# Side-chain changes in a minibinder against a FUR family regulator

The target is a FUR family transcriptional regulator from Lachnospiraceae.

Target sequence: MSSEQVIDRLKDNGCRITKQRRLIVDVIMGNDHSSCKDIYYQVMAKDKTVGMATVYRMIRVLEDIGVVNRIDMIEINNE

Starting minibinder: QNPFGPNSFEVVLRVLSPDYEKGLAQNVAIFKQAAKDVGVKVASAPVKDDPNAMRISFATDDDATMNKVFKRAYELDDKQ

Modelled complex:
């Protein structure tokens, strides 16, 4: 699934798309097996103003709408 | 399930790695210590029918405060 397809699904589920939320989606979709910690560090490397609370909420939304599952993303800091 | 009411932030920690070097209990302890370092009340509870997950509740709904907790937790994790 492409980042643009994910953005469209988020819009269809009532999510407002901000620059920061698009960045988070782009980072997540560029990774196959990353932890929430790894995703956060990659987002911060591109935009230092993005906090982990924002990243975590987006990961939970993506999980809820079926974009992310446990095989493709590890939610616990085990690496 | 929410011991601090609607003004809280909840995180679900889940260990999905087969090697389990930093198992669930260790990660829960890291987040609890991070909360203490920042000055935020914290509690944990098991997730029903999921022994590989733990819910952690933080007594704050402020994103800036939770950003400090997460940042501290990841710093502590990096030292492990």

All structures here are computed, and the effects on binding are predictions that no experiment has checked.

## Candidate 1: F31W, Y74F, D77E

With F31W, Y74F and D77E, predicted binding is essentially unchanged. Binder Trp31, in helix 1, and Phe74, in helix 2, both gain contact with target Met73. Binder Glu77 keeps the salt bridge to target Lys37 and also reaches Ile74. Elsewhere, binder Tyr20 meets target Asn78, but binder Phe70 leaves target Tyr56. Gains and losses may cancel. The starting design remains the template, the design on which the next changes are made.

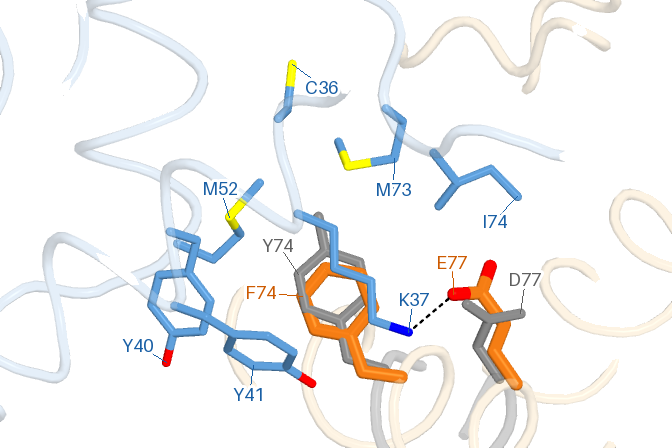
Y74F and D77E near target Lys37, Tyr41, Met73 and Ile74, with old side chains in gray, new ones in orange and target residues in blue. Dashes in these pictures mark polar contacts in a single prediction; only those that persist from model to model count as bonds in the text.

## Candidate 2: V11L, L13W, Y74H

Together, V11L, L13W and Y74H are predicted to impair binding severely. In the template, binder Val11 rests on target Tyr56, binder Tyr74 lies against target Lys37, Tyr40, Tyr41 and Met52, and binder Leu13 has no consistent partner. The candidate cannot be placed reliably on the target. A more polar ring at 74 or crowding along strand 1 could be responsible, and all three changes are dropped.

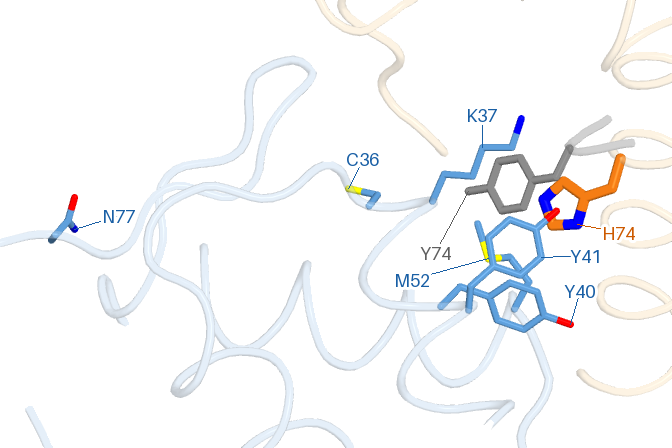
Y74H beside target Lys37, Tyr40, Tyr41 and Met52.

## Candidate 3: R14P, L24P, N27D

The combination of R14P, L24P and N27D is predicted to be strongly deleterious. Binder Arg14 originally sits near the like charge of target Arg70, while binder Leu24 and Asn27 make no lasting target contact. No dependable complex emerges after the changes. Proline cannot donate a backbone hydrogen bond, so placing it in both strand 1 and helix 1 may damage the fold. The template stands.

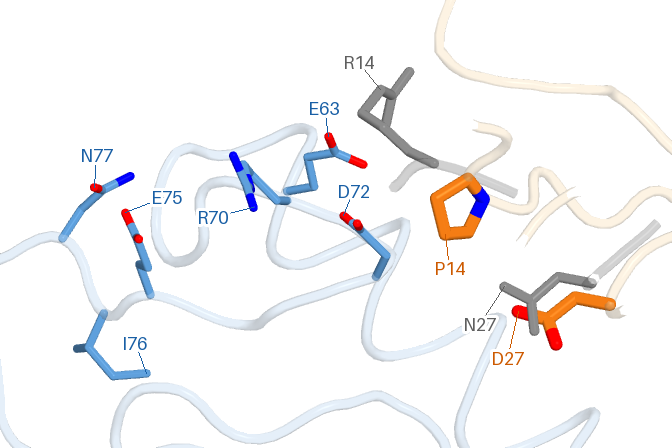
R14P and N27D with target Arg70, Asp72, Glu75 and Ile76.

## Candidate 4: F9W

F9W is predicted to boost binding. On strand 1 of the binder, Trp9 touches the same target residues as Phe9 does: Ala53, Tyr56 and Arg57. No new partner explains the gain, but the larger indole ring plausibly covers this stretch of target helix more fully. This candidate becomes the template.

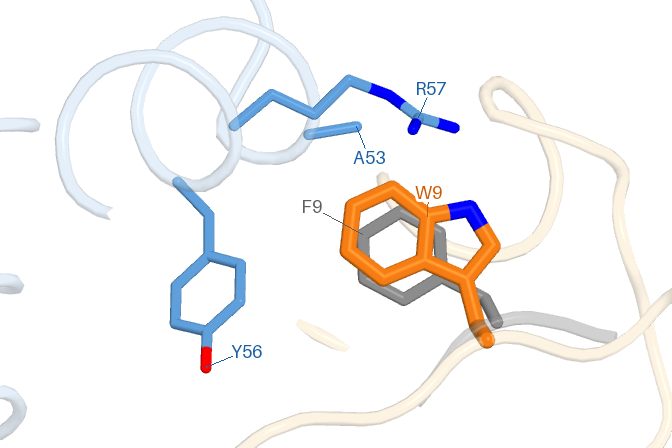
F9W against target Ala53, Tyr56 and Arg57.

## Candidate 5: D63L

D63L is predicted to diminish binding sharply. Binder Asp63, in helix 2, touches target Ala53 and forms a salt bridge with target Arg57. With leucine, the binder's placement becomes uncertain. Leucine cannot pair with the arginine's positive charge, which suggests that the salt bridge is an important anchor. Asp63 stays.

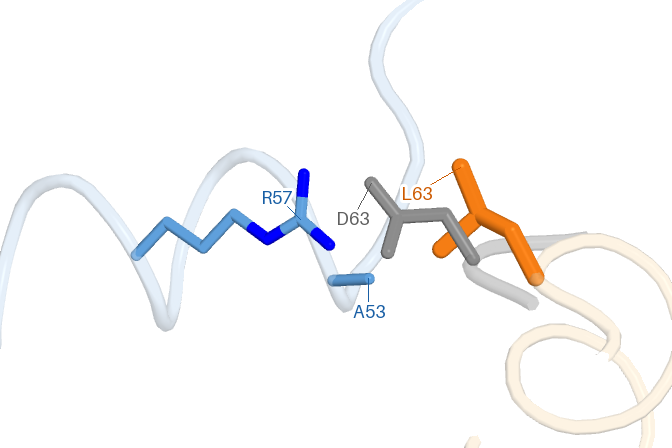
D63L next to target Ala53 and Arg57.

## Candidate 6: Y74F

Y74F, now made alone, is predicted to improve binding. Binder Phe74 retains the tyrosine's contacts with target Lys37, Tyr40, Tyr41 and Met52 and adds Met73 and Ile74. Binder Ile30 also reaches target Ile74. Removing the hydroxyl probably lets the ring settle better among these largely nonpolar neighbors. In candidate 1, the accompanying changes or the different template may have masked this benefit. Phe74 joins Trp9 in the template.

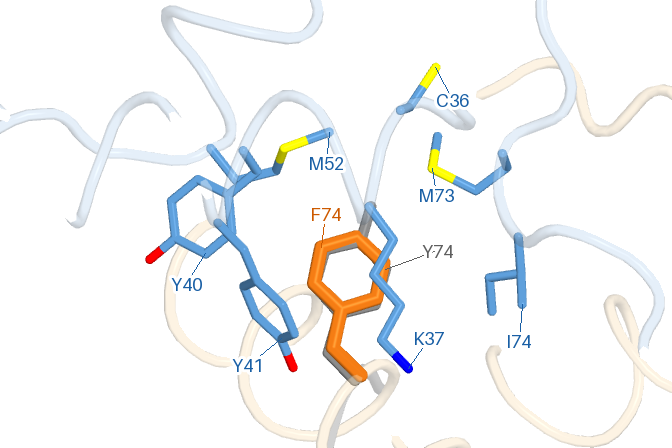
Y74F among target Lys37, Tyr40, Tyr41, Met52, Met73 and Ile74.

## Candidate 7: N27A

N27A is predicted to be neutral. Binder Asn27, in helix 1, only grazes target Ile74 and Ile76. Alanine sets its methyl group against Ile74, but binder Ile30 loses its own contact with that target residue. One nonpolar contact seems to replace another, and the template keeps Asn27.

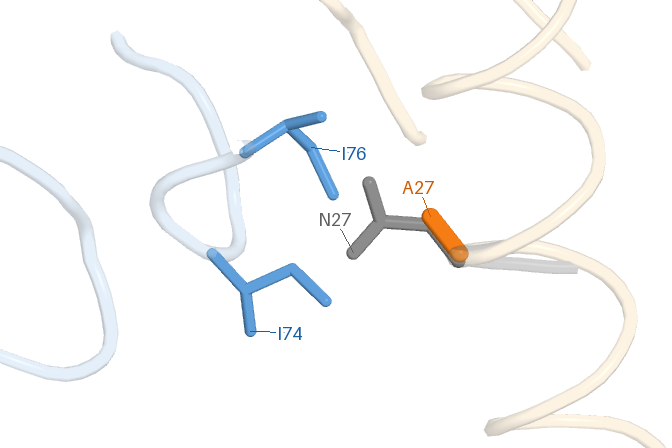
N27A near target Ile74 and Ile76.

## Candidate 8: V11F, F31D, F74S

With V11F, F31D and F74S, predicted binding is greatly reduced, and no bound arrangement can be trusted. In the template, binder Val11 contacts target Tyr56, and both Phe31 and Phe74 of the binder contact target Met73. The changes strip away those two rings, introduce a charge at a nonpolar contact and add bulk at position 11. Any of these could hurt, and none is kept.

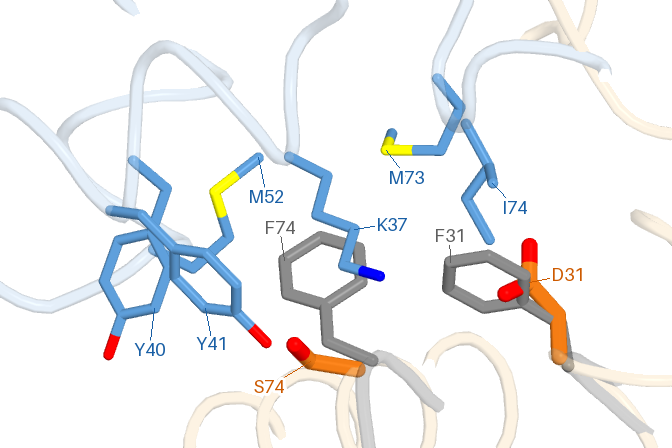
F74S and F31D, overlaid on the template's bound position, near target Tyr40, Met52, Met73 and Ile74.

## Candidate 9: V11I

V11I leaves predicted binding about the same. Binder Ile11 leans on target Tyr56 just as valine does. Both are nonpolar, beta-branched residues well suited to a strand, and the extra carbon finds no new partner. The template retains Val11.

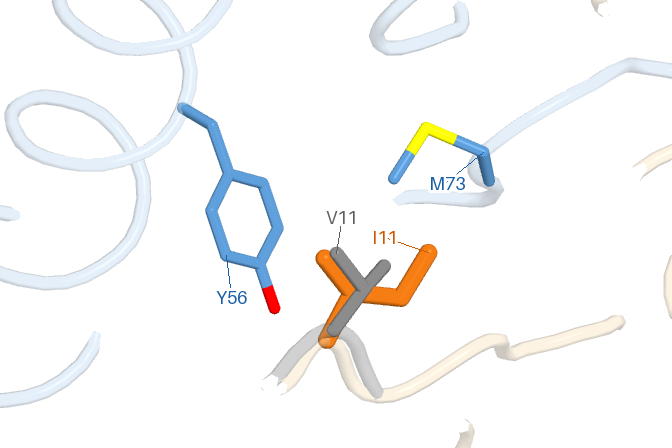
V11I with target Tyr56 and Met73.

## Candidate 10: D77K

D77K is predicted to be highly deleterious. Binder Asp77, in helix 2, forms a salt bridge with target Lys37 and touches Ile74, whereas lysine merely brushes target Lys37, Ile74, Glu75 and Asn77. The binder also moves: its Val11 trades target Tyr56 for Met73, its Val12 loses a backbone hydrogen bond to Tyr56, and its Ile30 leaves target Ile74. Repulsion between the two lysines is a likely trigger. The change is discarded.

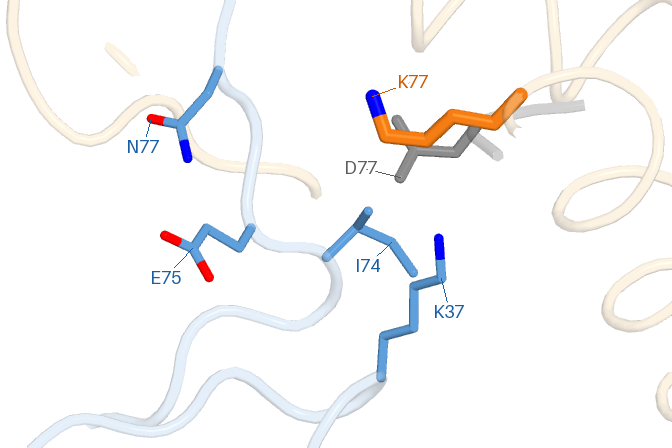
D77K beside target Lys37, Ile74, Glu75 and Asn77.

## Candidate 11: V11E, N67T, F74D

V11E, N67T and F74D together are predicted to diminish binding greatly, and they yield no credible complex. In the template, binder Asn67 lies against target Gly51 and hydrogen-bonds to the backbone of Met52 and Ala53, which the shorter threonine may not reach. Carboxylates at binder positions 11 and 74 would also be costly to bury at formerly hydrophobic contacts. These effects cannot be separated, and the template stays as it is.

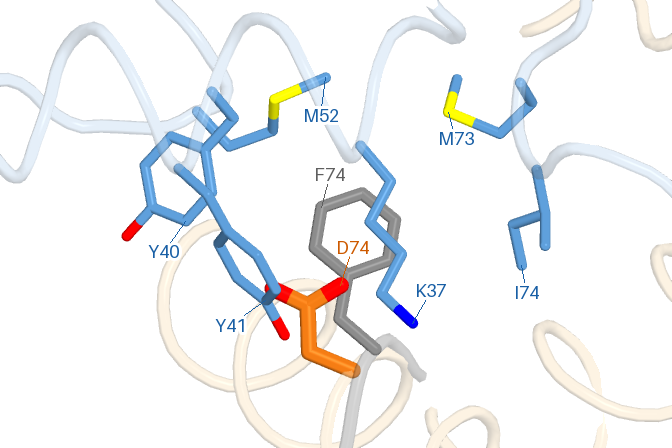
F74D, superimposed on the template's bound position, among target Lys37, Tyr40, Tyr41 and Met52.

## Candidate 12: W9E

W9E is predicted to impair binding. Binder Glu9 gains a salt bridge to target Arg57 but gives up the tryptophan's packing against Ala53, Tyr56 and Arg57. A broad aromatic surface appears to be worth more here than another charge pair with an arginine that binder Asp63 already engages. Trp9 is retained.

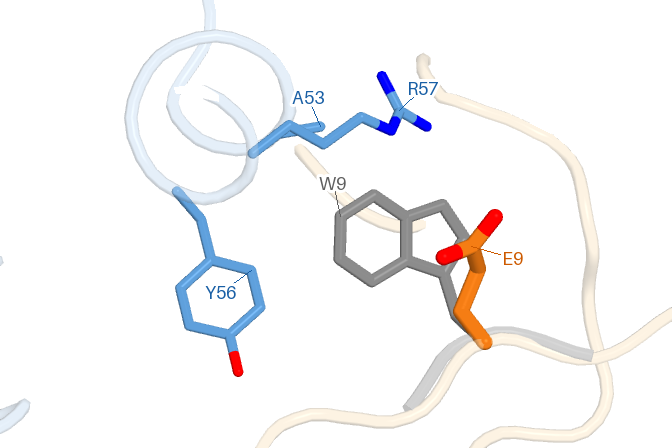
W9E facing target Ala53, Tyr56 and Arg57.

## Candidate 13: G23K, N27A, D77H

The set of G23K, N27A and D77H is predicted to be beneficial. Binder Lys23 lies against target Ile76, which glycine hardly reaches. Binder Ala27 again gains contact with target Ile74 as binder Ile30 loses it. Binder His77 replaces the salt bridge to target Lys37 with a hydrogen bond, stays against Ile74 and adds a hydrogen bond to the backbone of target Glu75.

All three changes touch the same target loop. The neutral result for N27A alone points toward Lys23, His77 or the combination, but no candidate isolates the source. Position 77 evidently can do without a negative charge in this setting. All three changes enter the template.

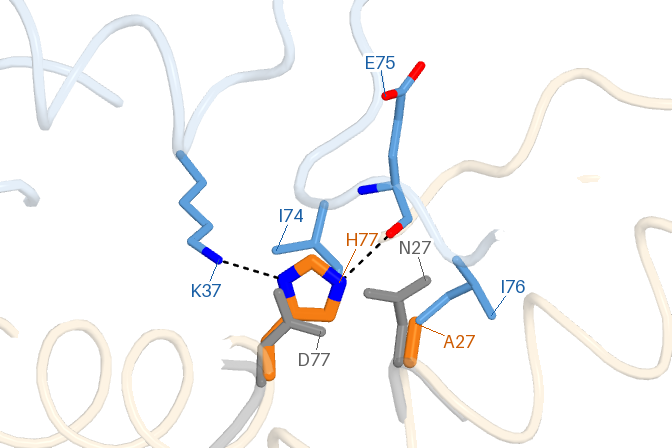
D77H and N27A with target Lys37, Ile74, Glu75 and Ile76.

## Candidate 14: F70V

With F70V, predicted binding is sharply reduced. Binder Phe70, in helix 2, spans target Met52, Tyr56 and Met73, while valine reaches only Met52. Target Arg70 also loses its contact with binder Leu16 and its salt bridge to binder Asp50. The ring probably bridges the target's helix and loop in a way that a short side chain cannot. Phe70 stays.

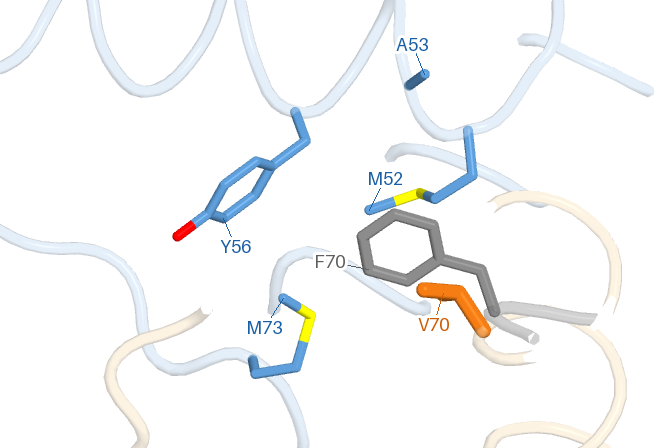
F70V near target Met52, Ala53, Tyr56 and Met73.

## Candidate 15: L13P, D19S, F74M

Combining L13P, D19S and F74M is predicted to impair binding heavily. Binder Met74 holds only target Lys37 out of the ring's former partners. Binder Pro13 nearly loses the leucine's contact with target Met73 and may distort strand 1, while loop position 19 has no stable target contact either way. Other contacts rearrange, with binder Val11 reaching target Met73 and binder Gln26 leaving target Ile76. The loss cannot be assigned to one change, and none is adopted.

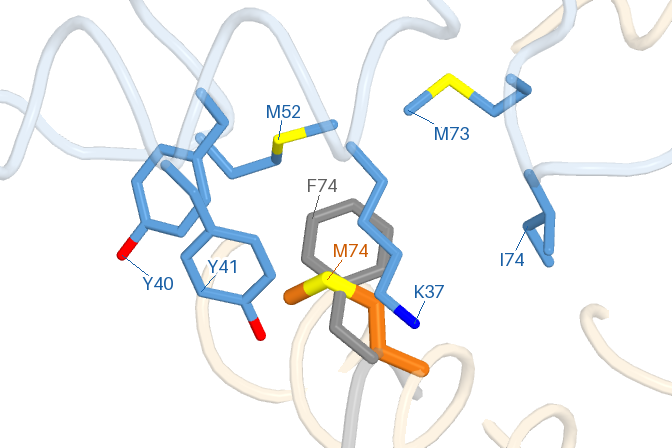
F74M with target Lys37, Tyr40, Tyr41, Met52 and Met73.

## Candidate 16: F74L

F74L is predicted to be strongly deleterious. Binder Leu74 keeps target Lys37 but loses Tyr40, Tyr41, Met52, Met73 and Ile74. Binder Gln26 and Ala27 also let go of the target loop, and new contacts, such as binder Phe31 with target Ile74, do not compensate. Hydrophobicity alone appears insufficient, since this site seems to need the reach and flat face of a phenyl ring. The template keeps Phe74.

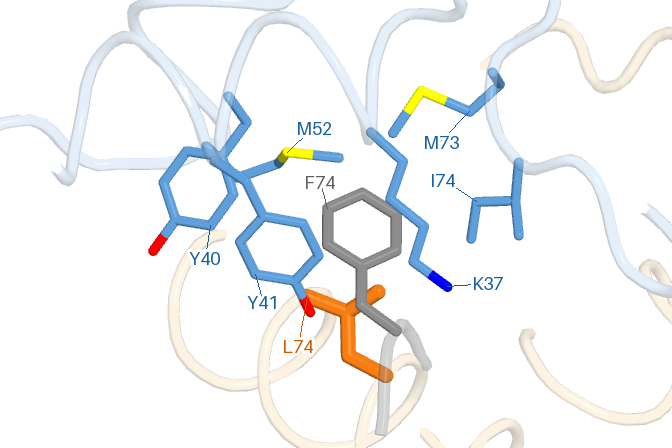
F74L with target Lys37, Tyr40, Tyr41, Met52 and Ile74.

## The resulting design and the target's preferences

Candidate 13 is the best design overall. It carries F9W, G23K, N27A, Y74F and D77H, and its predicted binding is greatly improved over the start, with a confidently modeled interface.

Final sequence: QNPFGPNSWEVVLRVLSPDYEKKLAQAVAIFKQAAKDVGVKVASAPVKDDPNAMRISFATDDDATMNKVFKRAFELHDKQ

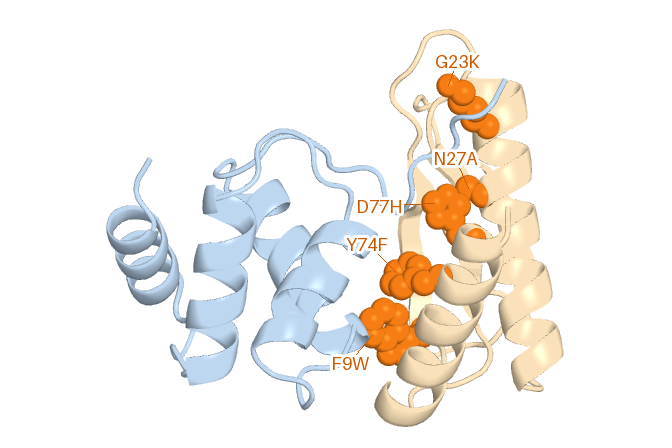
The final complex, with the target in pale blue, the binder in pale orange and side chains that differ from the start as orange spheres.

The predictions favor three aromatic anchors on the binder. Tryptophan at 9 covers target Ala53, Tyr56 and Arg57, phenylalanine at 70 spans target Met52, Tyr56 and Met73, and phenylalanine at 74 fits the site around target Tyr40 and Tyr41. Valine and isoleucine serve about equally at 11.

Around this core, they favor binder Asp63 opposite target Arg57, and an acid or hydrogen-bonding histidine at 77 opposite target Lys37. His77, Lys23 and Ala27 of the binder are favored as a group along the target loop from Ile74 to Ile76. Binder Asn67, Asp78 and the Val12 backbone supply further polar contacts, though their individual worth is untested.

The predictions argue against replacing the aromatic anchors with smaller or charged side chains, removing the acid at 63, or placing lysine opposite target Lys37. Prolines within the binder's strand or helix also look unfavorable, although they appear only alongside other changes.